# Shaping an antibody against a glucoamylase starch-binding domain

A tyrosine set in a loop is the landmark of this site on the CBM21 domain of glucoamylase 1 from Rhizopus oryzae. The binder is an antibody Fv, with chains VH and VL. Every complex described here is a computed model, and every outcome is a prediction rather than a measurement.

Target sequence: ASIPSSASVQLDSYNYDGSTFSGKIYVKNIAYSKKVTVIYADGSDNWNNNGNTIAASYSAPISGSNYEYWTFSASINGIKEFYIKYEVSGKTYYDNNNSANYQVS

Starting design: VH: QVQLVQSGAEVKKPGASVKVSCKASGYTFTDYILNWVRQATGQGLEWMGWMDPSDGDTGYAQKFQGRVTMTRNTSISTAYMELSSLRSEDTAVYYCARQEFYDGSGPSPYFGVWGQGTTVTVSS VL: QSVLTQPPSVSAAPGQKVTISCSGSSSNFGGPYVYWYQQLPGTAPKLLIYSDNKRPSGIPDRFSGSKSGTSATLGITGLQTGDEADYYCGTDSDSLTDPIVFGGGTKLTVL

Predicted starting complex, target first:
Amino acid sequence: ASIPSSASVQLDSYNYDGSTFSGKIYVKNIAYSKKVTVIYADGSDNWNNNGNTIAASYSAPISGSNYEYWTFSASINGIKEFYIKYEVSGKTYYDNNNSANYQVS
Amino acid sequence: QVQLVQSGAEVKKPGASVKVSCKASGYTFTDYILNWVRQATGQGLEWMGWMDPSDGDTGYAQKFQGRVTMTRNTSISTAYMELSSLRSEDTAVYYCARQEFYDGSGPSPYFGVWGQGTTVTVSS
Amino acid sequence: QSVLTQPPSVSAAPGQKVTISCSGSSSNFGGPYVYWYQQLPGTAPKLLIYSDNKRPSGIPDRFSGSKSGTSATLGITGLQTGDEADYYCGTDSDSLTDPIVFGGGTKLTVL
Repeated sequence: ASIPSSASVQLDSYNYDGSTFSGKIYVKNIAYSKKVTVIYADGSDNWNNNGNTIAASYSAPISGSNYEYWTFSASINGIKEFYIKYEVSGKTYYDNNNSANYQVS
Repeated sequence: QVQLVQSGAEVKKPGASVKVSCKASGYTFTDYILNWVRQATGQGLEWMGWMDPSDGDTGYAQKFQGRVTMTRNTSISTAYMELSSLRSEDTAVYYCARQEFYDGSGPSPYFGVWGQGTTVTVSS
Repeated sequence: QSVLTQPPSVSAAPGQKVTISCSGSSSNFGGPYVYWYQQLPGTAPKLLIYSDNKRPSGIPDRFSGSKSGTSATLGITGLQTGDEADYYCGTDSDSLTDPIVFGGGTKLTVL
């Protein structure tokens, strides 16, 4: 995906090879202290009451924009779908792919 | 010539509200987050909150939650800060400030363009 | 309350050098970057230094910034009477609700 025009958080890309789930996320630089979490359903579409989570980490700023990259990587035995949660400055934002979530092949 | 031009001085009684405007020019208004900062006479700077003109989203300092509203009108490139239930300790100069884009030097946001300030005096 | 401590005032003669300190905690200075604002009498603050030591376009190189440990320093060489102003440091806090913190300010007098 390309840099968002207004969304505070948006998936750029992901990869899952059957064991390693990784990706890159556009994050709007609203404030320095941020928490970015990938929330996923396992291969049986179980969210584990939102206990299936991966912390993303700051990676790099994107020059000439208000955005930066955050990345995630985890060893996961099966994933069916996911969305992204972003907490900053007392606010919470989601990228849930227009309520469809991101479907993993 | 990037500019932020604010509305004129206001005198208010306790309990009233004030709405300060901040008109942007020389850049794409919706691309940059705006922040509001105030300064009481002889005092330091106090951050009040941010507003993203692209979608109208906001975040407020805890101290001002429930009393402040930050809005915008994108058709005239103007941001607004409204502070209600005014008290004498709200007497201050109120500034709008533009949060700059990254230039590759680091991730911390900073304010490169400031409005001229709006003096609000709250007196009985 | 400010968590950044600055001396309330400093002074020096024209042509001399001064430094203005800004002391914080490791949570303020361990990851976040420091920025400095100049406020001339009766005017709005003006960005002087960002990202610890970077100058915006139009700021002369006699203004410099540095950060080490829990302390940051603004240096001004070749003092001019027009440098008489209040100087504020700022940084990010580790708060997810109140992310911006400023120092209490330092008044520079050029004698």

Numbering runs sequentially along each chain and follows no antibody scheme. Each mutant is built on and compared with the incumbent, the best design so far. Its mutations carry forward only if it takes the incumbent's place.

## 1. What do VH D31I and VH D52R do?

They are predicted to diminish binding, so the starting design stays. Acidic residues in CDR-H1 and CDR-H2 become hydrophobic and basic, respectively. Neither design can be placed reliably on the target, so contacts offer no explanation.

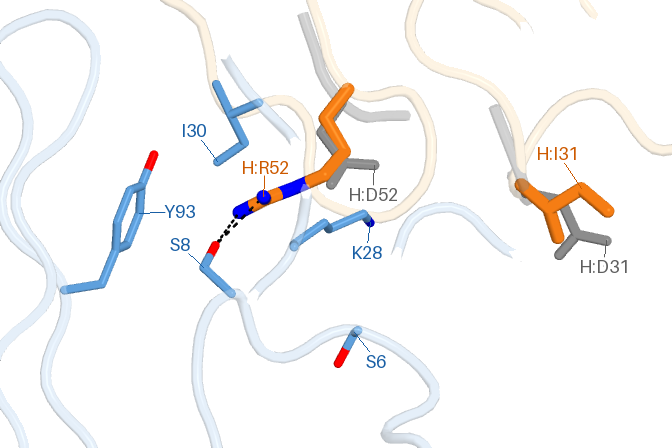
VH D31I and D52R near target S6, K28, I30 and Y93, with old side chains gray, new ones orange and target residues blue. Dashes in these pictures mark polar contacts in a single prediction; a bond that most other predictions lack is treated as absent in the text.

## 2. How do VH S54Q and VH F101L fare?

Predicted affinity rises sharply, and this mutant becomes the incumbent. The Fv now adopts a defined pose: Q54 in CDR-H2 rests against target S6, and L101 in CDR-H3 lies along target G64, S65 and N66. Leucine may fit this loop better than a bulky ring, but neither mutation can be credited alone.

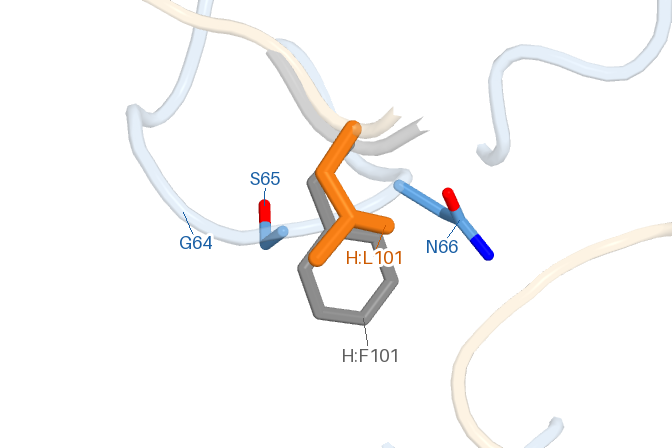
VH F101L beside target G64, S65 and N66.

## 3. What follows from VH D52W, VH P109M and VL D92Y?

The mutant comes out behind in the prediction. VH W52 lies against target K28 and N66 but gives up the salt bridge to K28, a plausible cost. In CDR-H3, M109 loses proline's packing against target Y32, while position 92 in CDR-L3 keeps its contact with that ring. Hydrogen bonding to target N29 shifts from VH Q99 and P107 to VH S108.

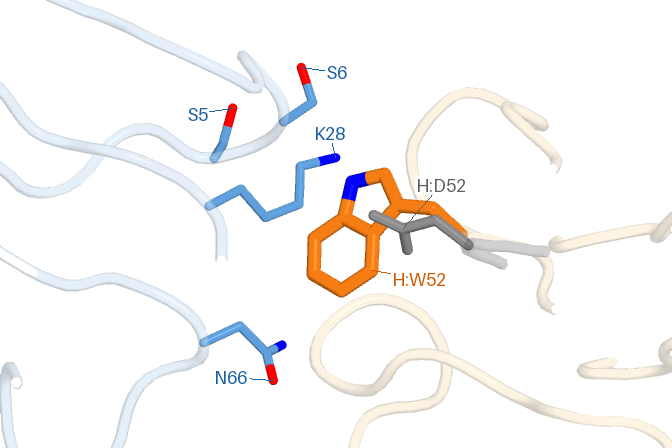
VH D52W among target S5, S6, K28 and N66.

## 4. What comes of VH Y102M, VL D92V and VL S95H?

Predicted affinity is about unchanged, and the incumbent stays. In CDR-H3, M102 loses tyrosine's hydrogen bonds to target N29 and E68 but keeps the backbone bonds to G64 and S65, which may matter more. In CDR-L3, V92 still meets target Y32, and H95 drifts from target S33 as VL D94 bonds to it.

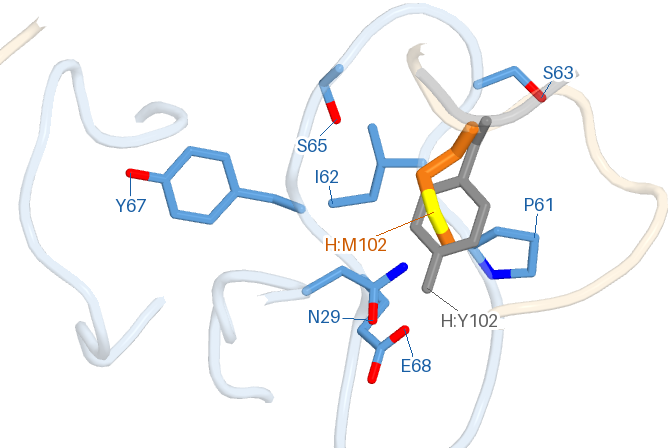
VH Y102M with target N29, P61, S65, Y67 and E68.

## 5. How does the design respond to VH P107F and VL T97S?

There is a slight predicted loss. F107 in CDR-H3 retains the backbone bond to target N29 and the packing against Y32 and Y58, while S97 in CDR-L3 remains peripheral. New hydrogen bonds even form from VL to target Y32, so the contacts do not explain the loss.

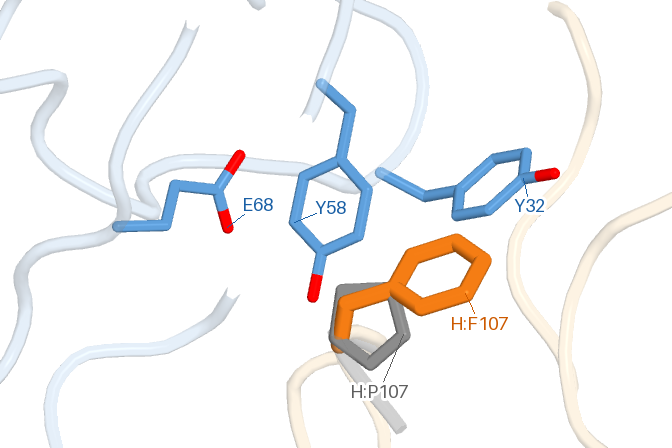
VH P107F near target Y32, Y58 and E68.

## 6. What happens with VH D31S and VH W50T?

Predicted affinity falls. VH S31 preserves the backbone bond to target N66. In CDR-H2, W50 covers target I30 and hydrogen-bonds to S89, whereas T50 only grazes I30. Losing the indole, with its broad face and hydrogen-bond donor, is the likelier cause.

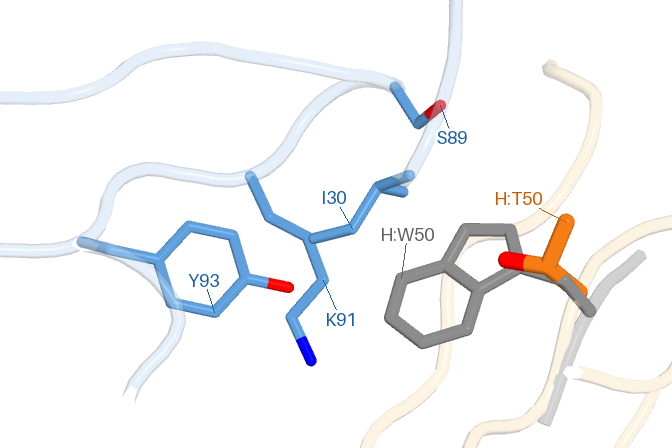
VH W50T with target I30, S89, K91 and Y93.

## 7. What is the effect of VH L101T and VL D92K?

The predicted effect is strongly negative. The incumbent holds the target's G64–N66 loop with VH L101 and target Y32 with VL D92, but the mutant has no reliable pose. The short, branched threonine, the charge reversal or both could be responsible.

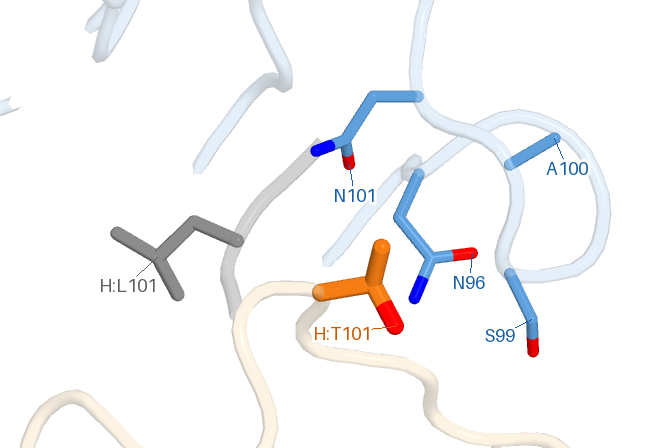
VH L101T, with the old binder laid onto the new pose, near target N96, S99, A100 and N101.

## 8. Where do VH S108W and VL P32Y lead?

They lead to a predicted loss. W108 in CDR-H3 presses against target Y32, which serine only brushes. The new tyrosine in CDR-L1 keeps proline's contact with that ring and adds a hydrogen bond to target S33. These richer contacts leave the result unexplained.

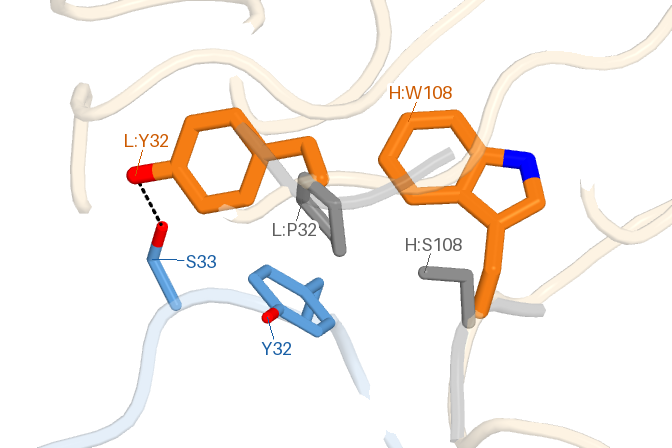
VL P32Y and VH S108W around target Y32 and S33.

## 9. What do VH W50D, VH L101N and VL P32I bring?

Together they are predicted to diminish binding. VH D50 scarcely reaches target I30 and S89, and VH N101 packs against target S65 but no longer G64 or N66. VL I32 stays against target Y32. The loss of nonpolar packing at the VH positions is a reasonable explanation.

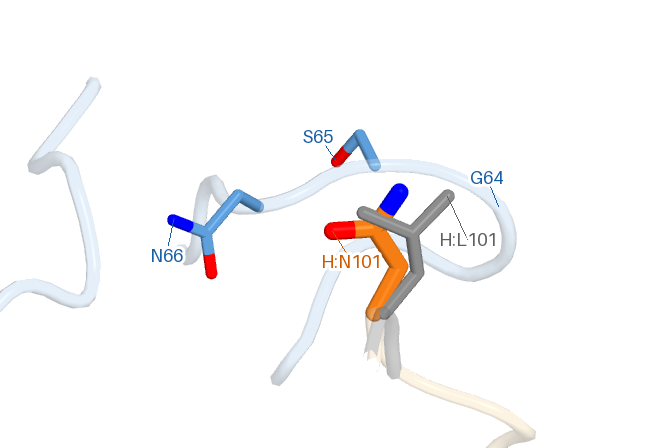
VH L101N beside target G64, S65 and N66.

## 10. How do VH P107F and VL T97Q fare?

The predicted effect is probably negative. This time VH F107 sits against target Y58 and P61, giving up Y32 and the backbone bond to N29. VL Q97, like threonine, only skims target S89 and G90. With mutant 5, this hints that proline's compact, rigid ring suits the CDR-H3 loop.

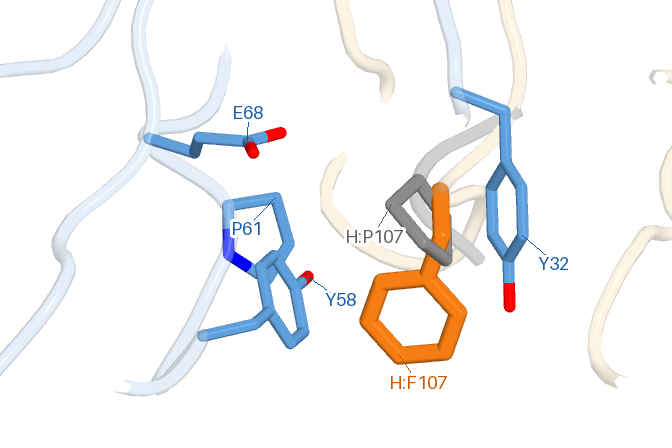
VH P107F with target Y32, Y58, P61 and E68.

## 11. What happens with VH P109V, VL D94F and VL T97D?

They are predicted to boost binding, and all three enter the new incumbent. VH V109 packs against target A31 instead of Y32, pairing small nonpolar side chains. In CDR-L3, F94 gains a backbone hydrogen bond to target S33, while D97 stays peripheral. The backbone bond to target N29 passes from VH P107 to VH S108, and VH D31 loses its bond to target N66. The loops may sit better, though no single mutation is isolated.

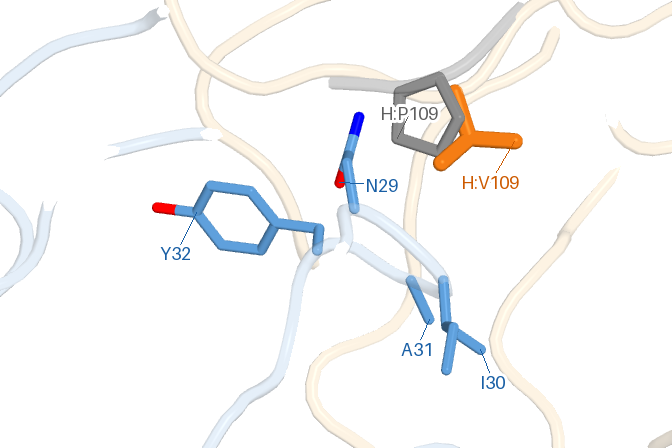
VH P109V beside target N29, I30, A31 and Y32.

## 12. What comes of VH F111L and VL S93G?

Predicted affinity falls. Neither residue at 111 in CDR-H3 makes lasting contact with the target, and G93 in CDR-L3 keeps the backbone bond to target S33. Elsewhere contacts rearrange: VL F94 loses its bond to target S33 as VL S95 gains one, and VH D57 stops packing against target Y93. The cost may be indirect, through loop shape or flexibility.

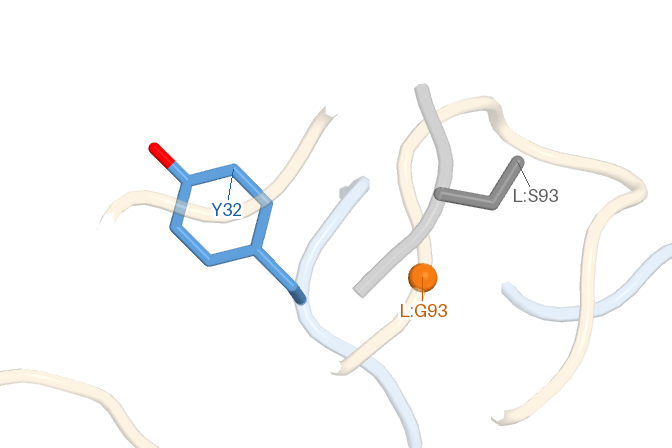
VL S93G near target Y32.

## 13. What do VH D103S, VH P107V and VL L96S do?

The mutant comes out behind in the prediction. In CDR-L3, S96 retains backbone bonds with target S89 and G90 but loses leucine's packing against S33 and K34. In CDR-H3, V107 loosens the contact with target Y32 and Y58, while position 103 remains marginal. Reduced packing on both chains may account for the result.

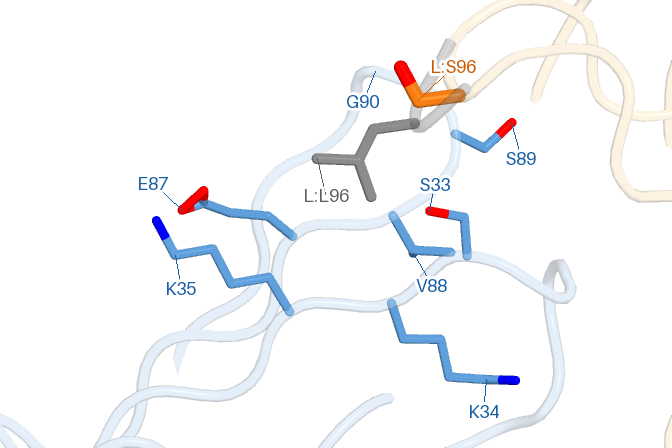
VL L96S among target S33, K34, K35, S89 and G90.

## 14. What follows from VH D52T and VL S95T?

The result is probably a predicted loss. Neutral VH T52 cannot form the salt bridge to target K28, while VL T95 brushes target S33 much as serine does. As in mutant 3, the missing charge is a likely cause.

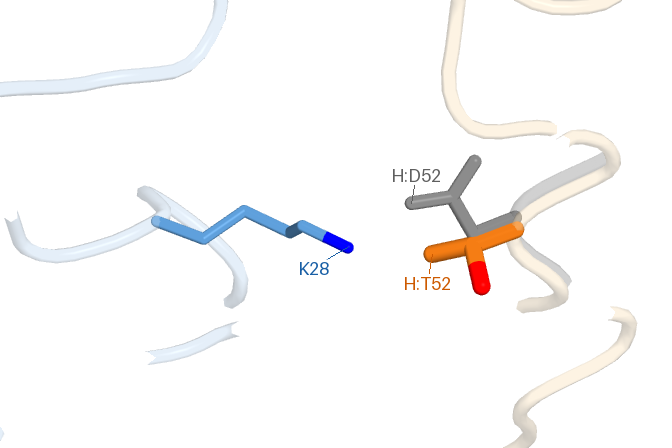
VH D52T beside target K28.

## 15. What is the effect of VH L101R, VH Y102S and VL D92G?

The prediction is roughly level, so the incumbent remains. VH R101 keeps the packing along target G64–N66 and adds hydrogen bonds there. VH S102 loses the tyrosine's side-chain contacts but retains its backbone bonds, and VL G92 hardly reaches target Y32. Arginine's gains may offset those losses.

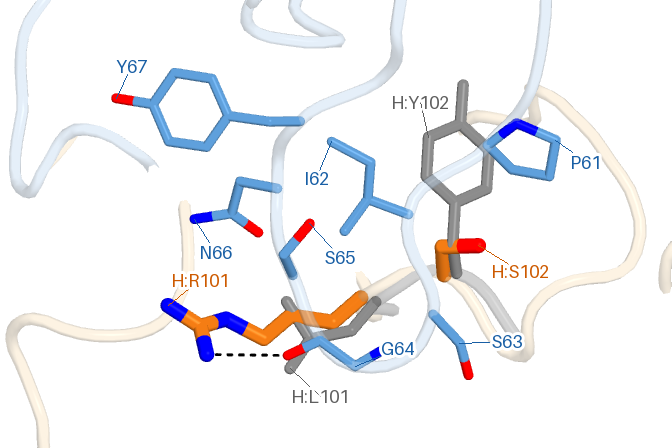
VH L101R and Y102S along target residues P61 to Y67.

## 16. Where do VH G104S and VL G31T lead?

Predicted affinity falls slightly. S104 in CDR-H3 loses glycine's backbone bond to target S63, and T31 in CDR-L1 loses a faint contact with target Y32. Glycine may allow backbone shapes that the replacements disfavor.

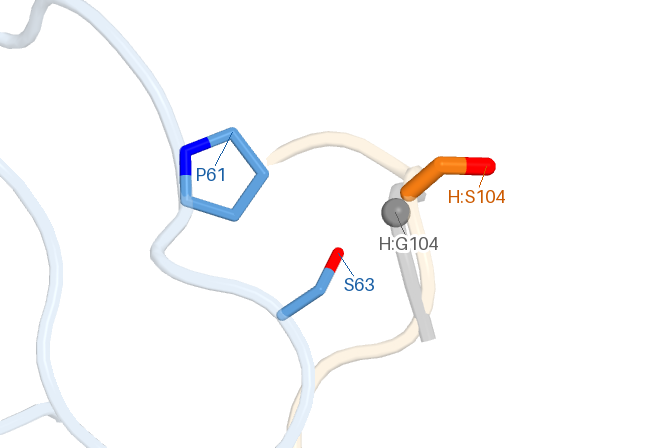
VH G104S near target P61 and S63.

## 17. How does the design respond to VL D98E and VL P99V?

There is a predicted gain, and the mutant becomes the incumbent. In CDR-L3, the longer E98 just reaches target A31 and S89, where aspartate makes no lasting contact. VL V99 rests against target A31 as proline does. These small differences do not clearly explain the gain.

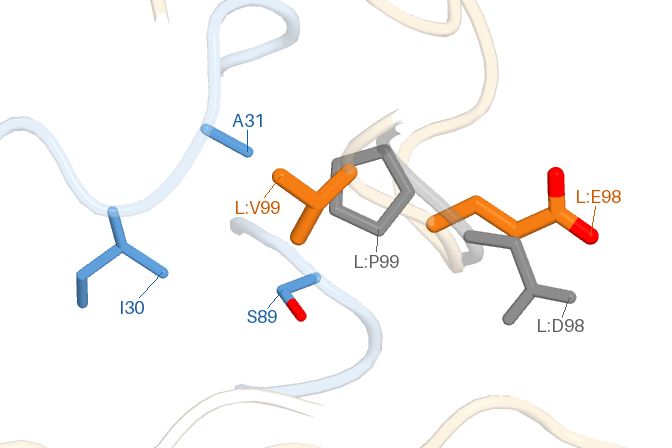
VL D98E and P99V with target I30, A31 and S89.

## The final design

Mutant 17 is the best overall and comes out far ahead of the start in the prediction, with moderate confidence in its modelled interface. It carries VH S54Q, F101L and P109V, and VL D94F, T97D, D98E and P99V.

Final sequence: VH: QVQLVQSGAEVKKPGASVKVSCKASGYTFTDYILNWVRQATGQGLEWMGWMDPQDGDTGYAQKFQGRVTMTRNTSISTAYMELSSLRSEDTAVYYCARQELYDGSGPSVYFGVWGQGTTVTVSS VL: QSVLTQPPSVSAAPGQKVTISCSGSSSNFGGPYVYWYQQLPGTAPKLLIYSDNKRPSGIPDRFSGSKSGTSATLGITGLQTGDEADYYCGTDSFSLDEVIVFGGGTKLTVL

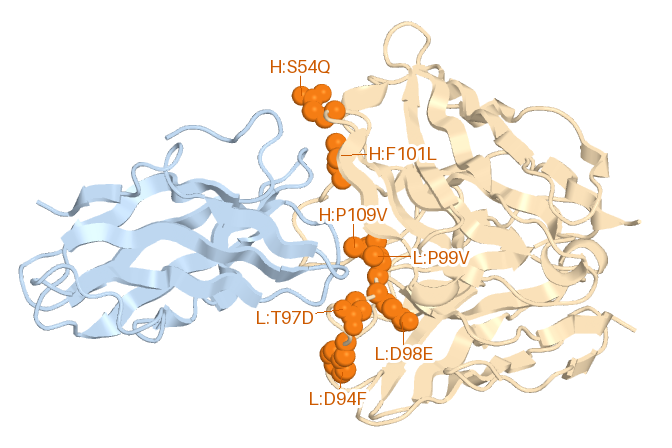
The final complex, with the target pale blue, the binder pale orange and side chains that differ from the start as orange spheres.

## What this target wants from a binder

Because the mutations come in groups, preferences at single positions are inferences. In CDR-H2, the predictions favor a large aromatic, VH W50, over target I30 and S89, and an acid, VH D52, opposite target K28. VH Q54 reaches target S5 and S6, while VH D57, never varied, pairs with target K91.

In CDR-H3, they favor a fairly long, nonaromatic side chain at VH 101 along target G64–N66: leucine, or perhaps arginine. VH 102 appears tolerant while its backbone bonds persist. Glycine is preferred at VH 104, and proline at VH 107 against target Y32 and Y58.

Around target A31–K35, they favor compact valines at VH 109 and VL 99, leucine at VL 96, and CDR-L3 backbone bonds to target S33, S89 and G90.

The predictions argue against removing the charge at VH 52, shrinking VH W50 or VL L96, putting short polar residues at VH 101, or placing bulky aromatics at VH 108 and VL 32 together, even though these add contacts.